Nanobody variants against the bacterial RNA-binding protein KhpA

Target sequence, KhpA: MREFLEFVVRQLVDSPDEAIITEIPSGKTIIFRLQLRQSDIGRVIGRNGQTIQAIRALLSSSASRHGQRAALEIVE

Starting nanobody sequence: QVQLVETGGGLVQPGGSLRLSCTASGFTLRYYAMNWVRQAPGKGLEWLSGIEAFGGNIYYVDSVKGRFTISRDNAKNTLYLQMNSLQPDDTAVYFCARSISYKPGDLDGMDYWGQGTQVTVSS

Modelled complex:
């Protein structure tokens, strides 16, 4: 899950060195906090949220294979 | 810090209406699925309604369909619940809650909750 998120985010943003992903386990849930340069937030969200909702769906599917949930939080 | 603050509760007569507001700070509300949940005196949590992130689907529990309407104002970062035809068994503390998943309705998947606002329906 983390490696997938890192790869996708680094491809979407202009400042990949400023992209910080924090993984926070909480029971059966893994919360990924994504800290980005302010100008890159929109690139990860995408038009009408299309990109971030696709990322959330894939993280959720991956987590469920292991009896887990995945959440994605954008640090603003 | 993430905060949710509910307002708009109060005392209303049976058949009356109230509009609840939930103002979010520390995050952009439309990025997340959002929910309204209530707790009647001496009862457990009851999920009422939810709205998906980015203006997706809206869901209601059967007991409030046609009476309650969830909506969101992105410019004000505020979630609303319009409650019509209120009856005494609607008396409860009403909470707004943010979902950790992209879909609403899962109580265990709610990571941030407001303090709640009391709604009392009585003659």
């Amino acid at each position: 899950m983390r490696e997938f998120l890192e790869f996708v985010v680094r491809q979407l943003v202009d400042s990949p060195d400023e992209a910080i992903i924090t993984e926070i386990p909480s029971g059966k849930t893994i919360i990924f906090r994504l800290q980005l340069r302010q100008s890159d937030i929109g690139r990860v969200i995408g038009r009408n949220g299309q990109t971030i909702q696709a990322i959330r769906a894939l993280l959720s599917s991956s987590a469920s294979r292991h009896g887990q949930r995945a959440a994605l939080e954008i640090v603003e | 810090q993430v905060q949710l603050v509910e307002t708009g509760g109060g005392l209303v007569q049976p058949g009356g209406s109230l509009r609840l507001s939930c103002t979010a700070s520390g995050f952009t509300l439309r990025y997340y699925a959002m929910n309204w949940v209530r707790q009647a005196p001496g009862k457990g949590l009851e999920w009422l309604s939810g709205i998906e992130a980015f203006g997706g689907n809206i869901y209601y529990v059967d007991s409030v369909k046609g009476r309650f309407t969830i909506s969101r104002d992105n410019a004000k970062n505020t979630l609303y619940l319009q409650m019509n035809s209120l009856q005494p068994d609607d008396t409860a503390v009403y909470f707004c809650a943010r979902s950790i998943s992209y879909k609403p309705g899962d109580l265990d998947g709610m990571d941030y909750w407001g303090q709640g606002t009391q709604v009392t329906v009585s003659s």

The site on KhpA spanned a helical face (Ile41, Ile45, Ile52, Gln53, Arg56), strands (Thr29, Ile31, Arg33, Arg69 through Ile74) and loops (Asn48, Gly49, Glu76). All structures were modeled, so every binding effect is a prediction rather than a measurement. Each design made swaps in the reference, the best nanobody up to that point. Numbering is sequential along each chain and follows no antibody scheme.

Design 1. Tyr102Asp replaced a CDR3 ring that lay against target Arg56 and Ala57. Predicted affinity turned out higher, and this became the reference. Asp102 only grazed target Gln53 and Arg56, but a negative charge may have suited the arginine's surroundings better than a ring did.

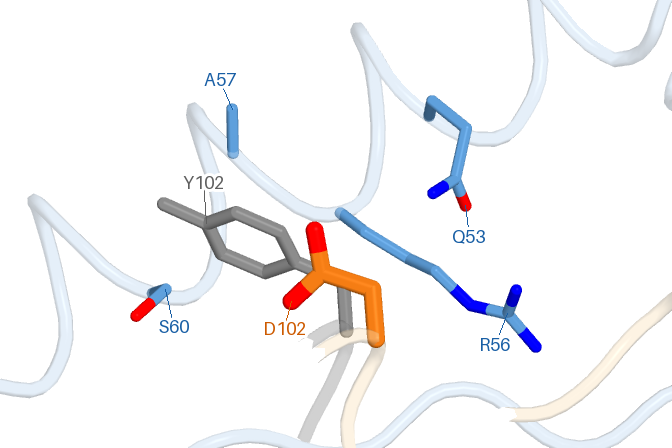
Tyr102Asp, with the old side chain gray, the new one orange, and target Gln53, Arg56, Ala57 and Ser60 blue. The close-ups each come from a single predicted structure, whose polar contacts are dashed; the description keeps to bonds found in a majority of the models.

Design 2. Tyr31Arg in CDR1 was paired with Asp111Leu in CDR3. Tyr31 had touched target Ile45 and Glu76, with a backbone hydrogen bond to Arg56; Asp111 had no steady partner. The variant roughly kept its predicted affinity, and the reference stood. Arg31 retained those partners, now forming a salt bridge with Glu76, while Leu111 met target Thr29 and Ile31. The added contacts brought no net benefit, and the swaps may have offset each other.

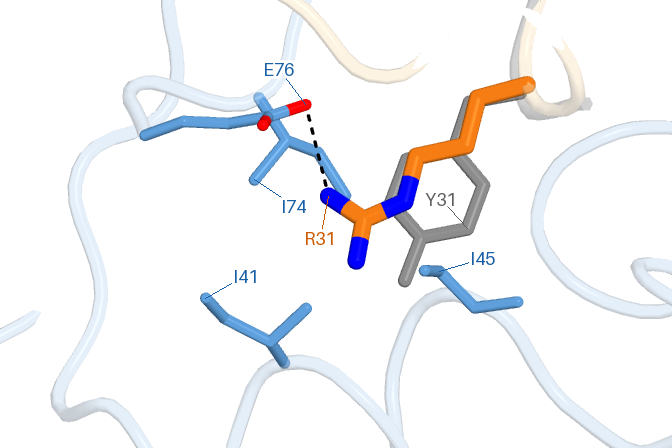
Tyr31Arg, with target Ile41, Ile45, Ile74 and Glu76.

Design 3. Thr28Tyr and Tyr31Ile changed two CDR1 residues that contacted target Glu76, Thr28 through both backbone and side-chain hydrogen bonds. Per the model, binding moved sharply downward, and the pair was dropped. No reliable pose emerged, so neither swap could be singled out.

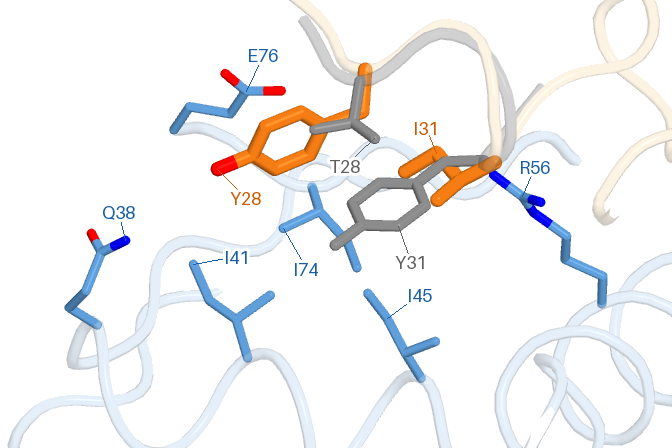
Thr28Tyr and Tyr31Ile, with target residues including Ile45, Arg56 and Glu76.

Design 4. Tyr32Val came with Asp108Glu. In CDR1, Tyr32 had rested on target Glu73 and hydrogen-bonded to the Ile74 backbone; Asp108 in CDR3 had no lasting contact. Computed binding went far down, and neither swap was kept. The complex could not be placed confidently, though valine would lack both the reach and the hydroxyl of tyrosine.

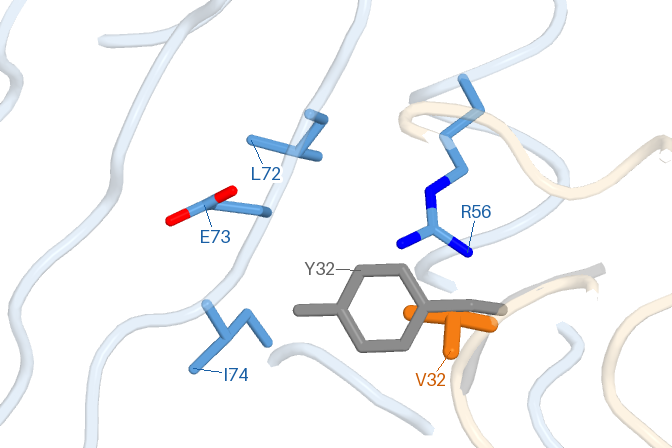
Tyr32Val, with target Arg56, Leu72, Glu73 and Ile74.

Design 5. Thr28Leu alone replaced the threonine bonded to target Glu76. It greatly weakened predicted affinity and was discarded. There was no trustworthy pose to inspect, but leucine cannot offer a hydroxyl to a carboxylate. The same loss could account for design 3, where tyrosine would have held its hydroxyl much farther out.

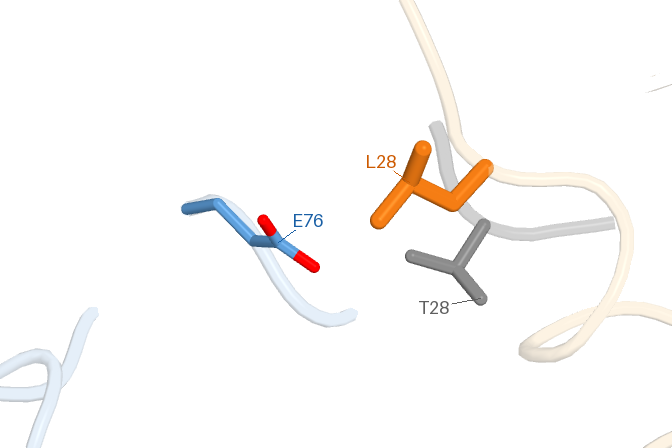
Thr28Leu, with target Glu76.

Design 6. Ser101Thr and Asp106Asn altered CDR3, where Ser101 had no regular partner and Asp106 formed a salt bridge with target Arg69. The modeled nanobody was an essentially unchanged partner for KhpA, so the reference stayed. Thr101 brushed target Ala70 and Ala71, and Asn106 scarcely reached Arg69. Binder Asp108 took up a salt bridge to that arginine, perhaps compensating.

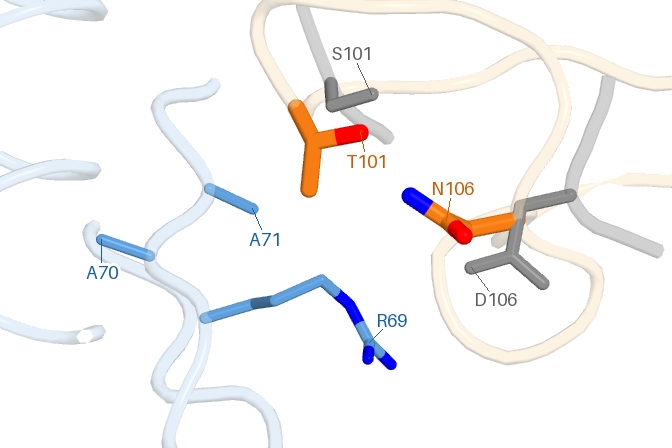
Ser101Thr and Asp106Asn, with target Arg69, Ala70 and Ala71.

Design 7. Phe54Thr removed a CDR2 ring nestled among target Ile45, Asn48, Gly49, Ile52 and Gln53. Predicted affinity turned out far lower, and Phe54 was retained. Thr54 made only a backbone-to-backbone hydrogen bond with target Gly49, and was probably too small to cover this partly hydrophobic patch.

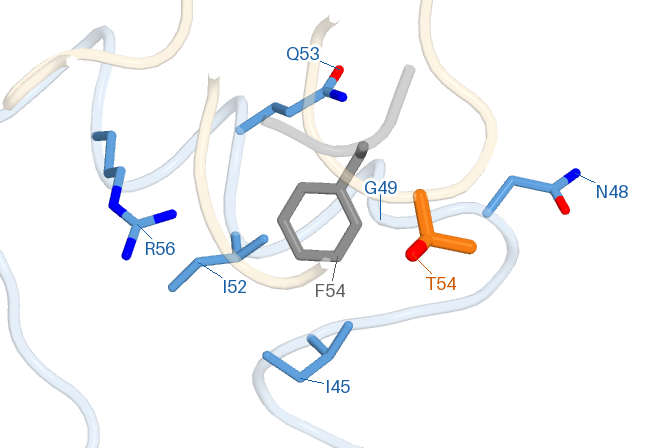
Phe54Thr, with target Ile45, Asn48, Gly49, Ile52, Gln53 and Arg56.

Design 8. Gly55Ser added a side chain at a CDR2 position with no steady target contact. The variant gained predicted affinity and became the reference. Ser55 found no partner either, although binder Asp102 now formed a salt bridge with target Arg56. Serine may have restrained the loop next to binder Phe54, but local contacts did not explain the gain.

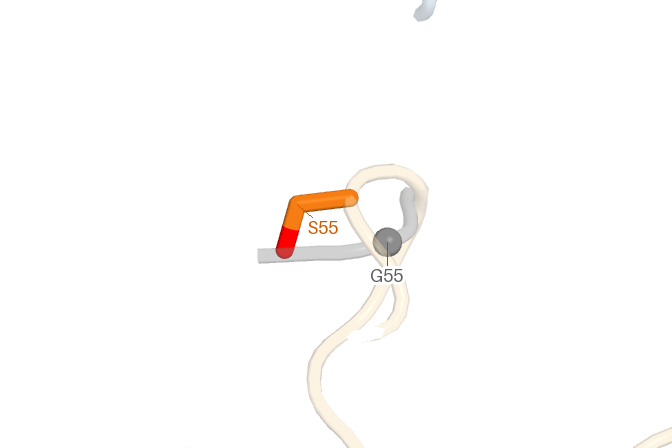
Gly55Ser, with no target residue near enough to draw.

Design 9. Tyr32Arg and Asp108Tyr replaced, respectively, a hydrogen-bond partner of the target Ile74 backbone and an acid that skimmed target Arg69. Modeled binding moved steeply downward, and both were set aside. With no dependable pose the cause stayed uncertain, though this design shared the loss of Tyr32 and Asp108 with design 4.

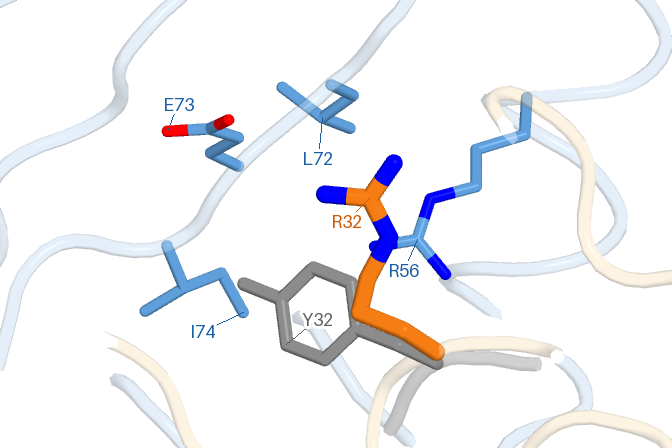
Tyr32Arg, with target Arg56, Leu72, Glu73 and Ile74.

Design 10. Phe54Trp enlarged the ring seated in the patch around target Ile45 and Ile52. Predicted binding went down by a large margin, and the reference held. Trp54 touched the same residues as Phe54, so the contacts gave no explanation. Together with design 7, this suggested a fit sensitive to size and shape.

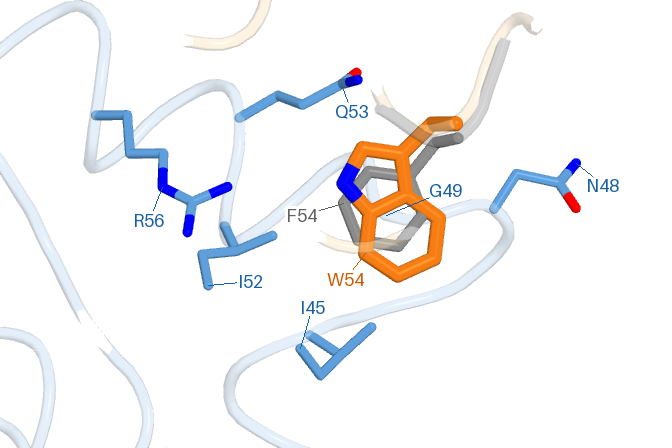
Phe54Trp, with target Ile45, Asn48, Gly49, Ile52, Gln53 and Arg56.

Design 11. Ile58Thr was combined with Asp111Leu. Ile58 in CDR2 had no consistent contact, while Asp111 in this reference sat near target Glu73. The pair greatly improved predicted affinity, giving a new reference. Thr58 stayed off the target, Leu111 settled against target Thr29 and Ile31, and binder Tyr112 gained a hydrogen bond to target Arg33. Trading charge repulsion for nonpolar packing plausibly helped. However, neither swap was tested alone, and Asp111Leu had given no net gain alongside Tyr31Arg.

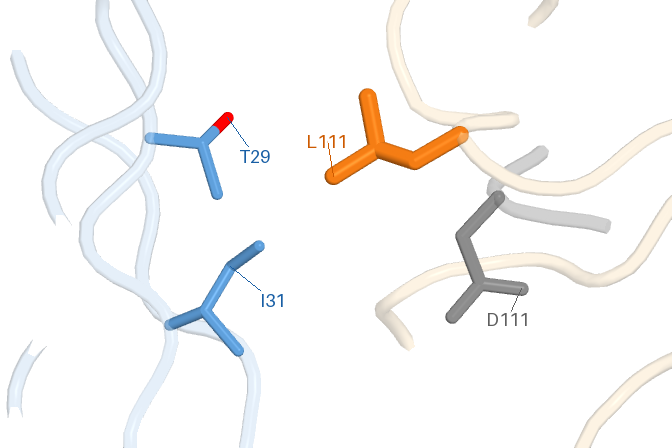
Asp111Leu, with target Thr29 and Ile31.

Design 12. Lys103His and Asp106Ser changed a CDR3 lysine without a steady contact and the acid paired with target Arg69. The nanobody was predicted to be about as tight a partner as before, and the swaps were not adopted. His103 remained unengaged, while Ser106 hydrogen-bonded to Arg69. As in design 6, a neutral polar residue seemed adequate at 106.

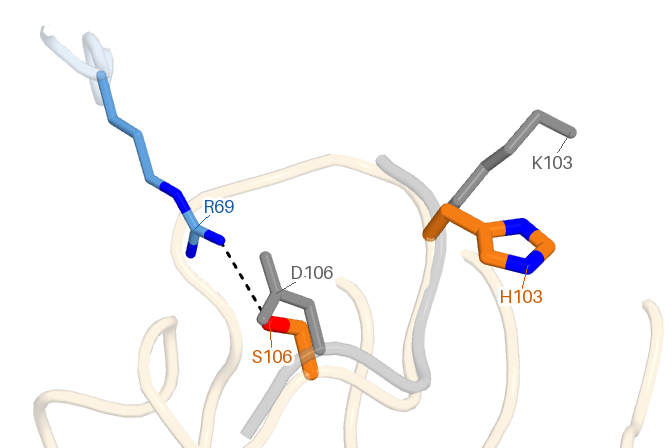
Lys103His and Asp106Ser, with target Arg69.

Design 13. Ala33Gly accompanied Leu111Asp. Ala33 in CDR1 had no stable contact, and Leu111 lay on target Thr29 and Ile31. Computed affinity turned out much lower, leaving the reference in place. Asp111 held no steady contact, and binder Asp102 lost its salt bridge to target Arg56. This fitted a preference for leucine at 111, although glycine might also have loosened CDR1.

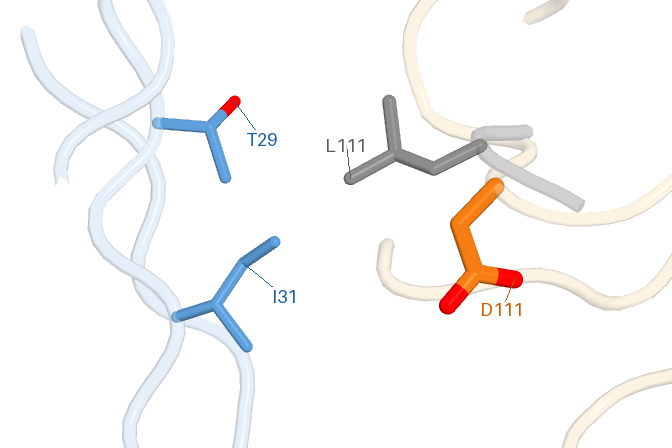
Leu111Asp, with target Thr29 and Ile31.

Design 14. Tyr32Gln was made with Tyr112Trp. Tyr32 had touched target Arg56 and Glu73 while bonding to the Ile74 backbone; Tyr112 in CDR3 had hydrogen-bonded to target Arg33 and Glu73. The variant lost a great deal of predicted affinity and was dropped. Gln32 made only glancing contacts, and Trp112 leaned on target Ile31. Both tyrosines' hydrogen bonds were gone, so either swap could have been responsible.

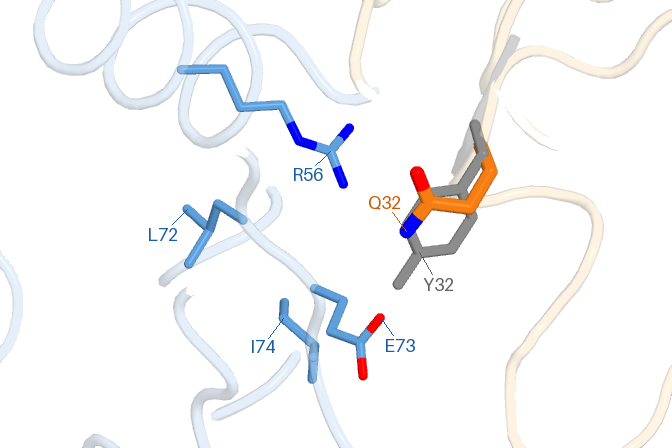
Tyr32Gln, with target Arg56, Leu72, Glu73 and Ile74.

Design 15. Gly26Leu and Tyr32Asn replaced a CDR1 glycine in faint contact with target Glu76 and the tyrosine bonded to target Ile74. Per the model, binding moved far downward, and neither was carried forward. Leu26 had no steady partner, and Asn32 hydrogen-bonded to target Arg56 instead, probably being too short to reach Ile74. Binder Thr28 also lost its backbone bond to target Glu76, a shift either swap might have caused.

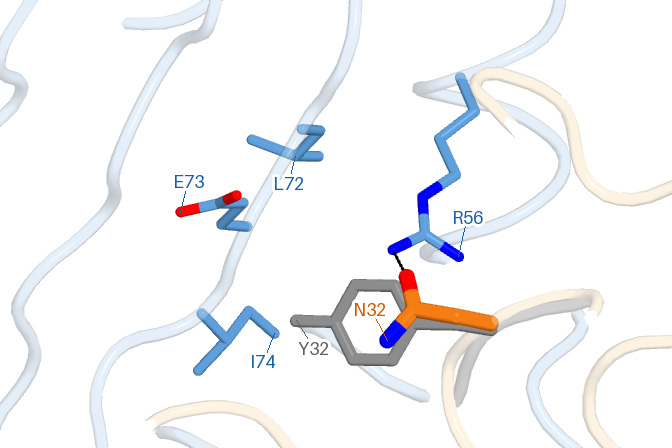
Tyr32Asn, with target Arg56, Leu72, Glu73 and Ile74.

Design 16. Tyr32Phe removed just the hydroxyl from the side chain that contacted target Arg56, Glu73 and Ile74. Predicted binding went down sharply, and Tyr32 stayed. Phe32 still rested on Glu73 but lost the Arg56 contact and the hydrogen bond to the Ile74 backbone. This single swap pointed to the hydroxyl's importance, consistent with every other replacement at 32.

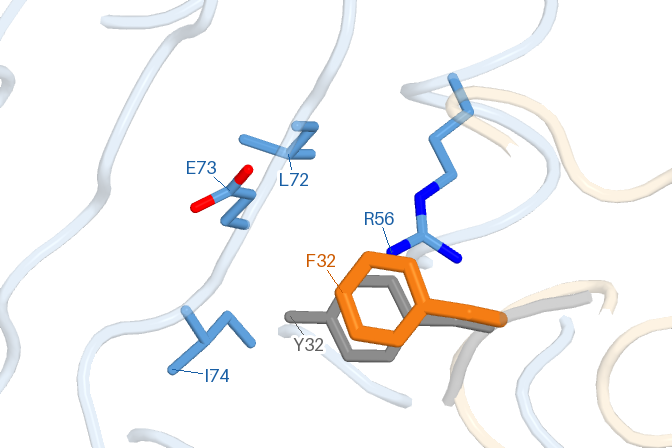
Tyr32Phe, with target Arg56, Leu72, Glu73 and Ile74.

The best overall was design 11, which carried Gly55Ser, Ile58Thr, Tyr102Asp and Asp111Leu. It had a confidently modeled interface and was predicted to bind far better than the start.

Final sequence: QVQLVETGGGLVQPGGSLRLSCTASGFTLRYYAMNWVRQAPGKGLEWLSGIEAFSGNTYYVDSVKGRFTISRDNAKNTLYLQMNSLQPDDTAVYFCARSISDKPGDLDGMLYWGQGTQVTVSS

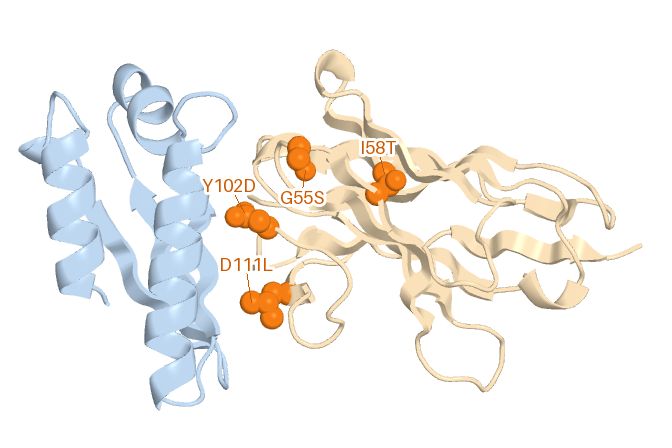
The whole final complex, with the target pale blue, the binder pale orange, and side chains that differ from the start as orange spheres.

Against KhpA, the predictions favored a binder anchored by Thr28 hydrogen-bonding to target Glu76, Tyr32 reaching the target Ile74 backbone with its hydroxyl, and Phe54 covering the patch around target Ile45 and Ile52. They preferred aspartate to tyrosine at 102, beside target Arg56, and serine to glycine at 55. Evidence from paired swaps also supported a nonpolar side chain at 111, against target Thr29 and Ile31, while leaving the separate contributions of binder Tyr31, Thr58 and Tyr112 unresolved. Binder Arg98 paired with target Glu73 and binder Ile100 lay on target Ala71, but neither was varied. Position 106 appeared to tolerate small neutral polar residues. The models argued against bulky replacements at 28, any loss of the tyrosine at 32, a much smaller or a larger side chain at 54 and, less certainly, an acid at 111 near target Glu73.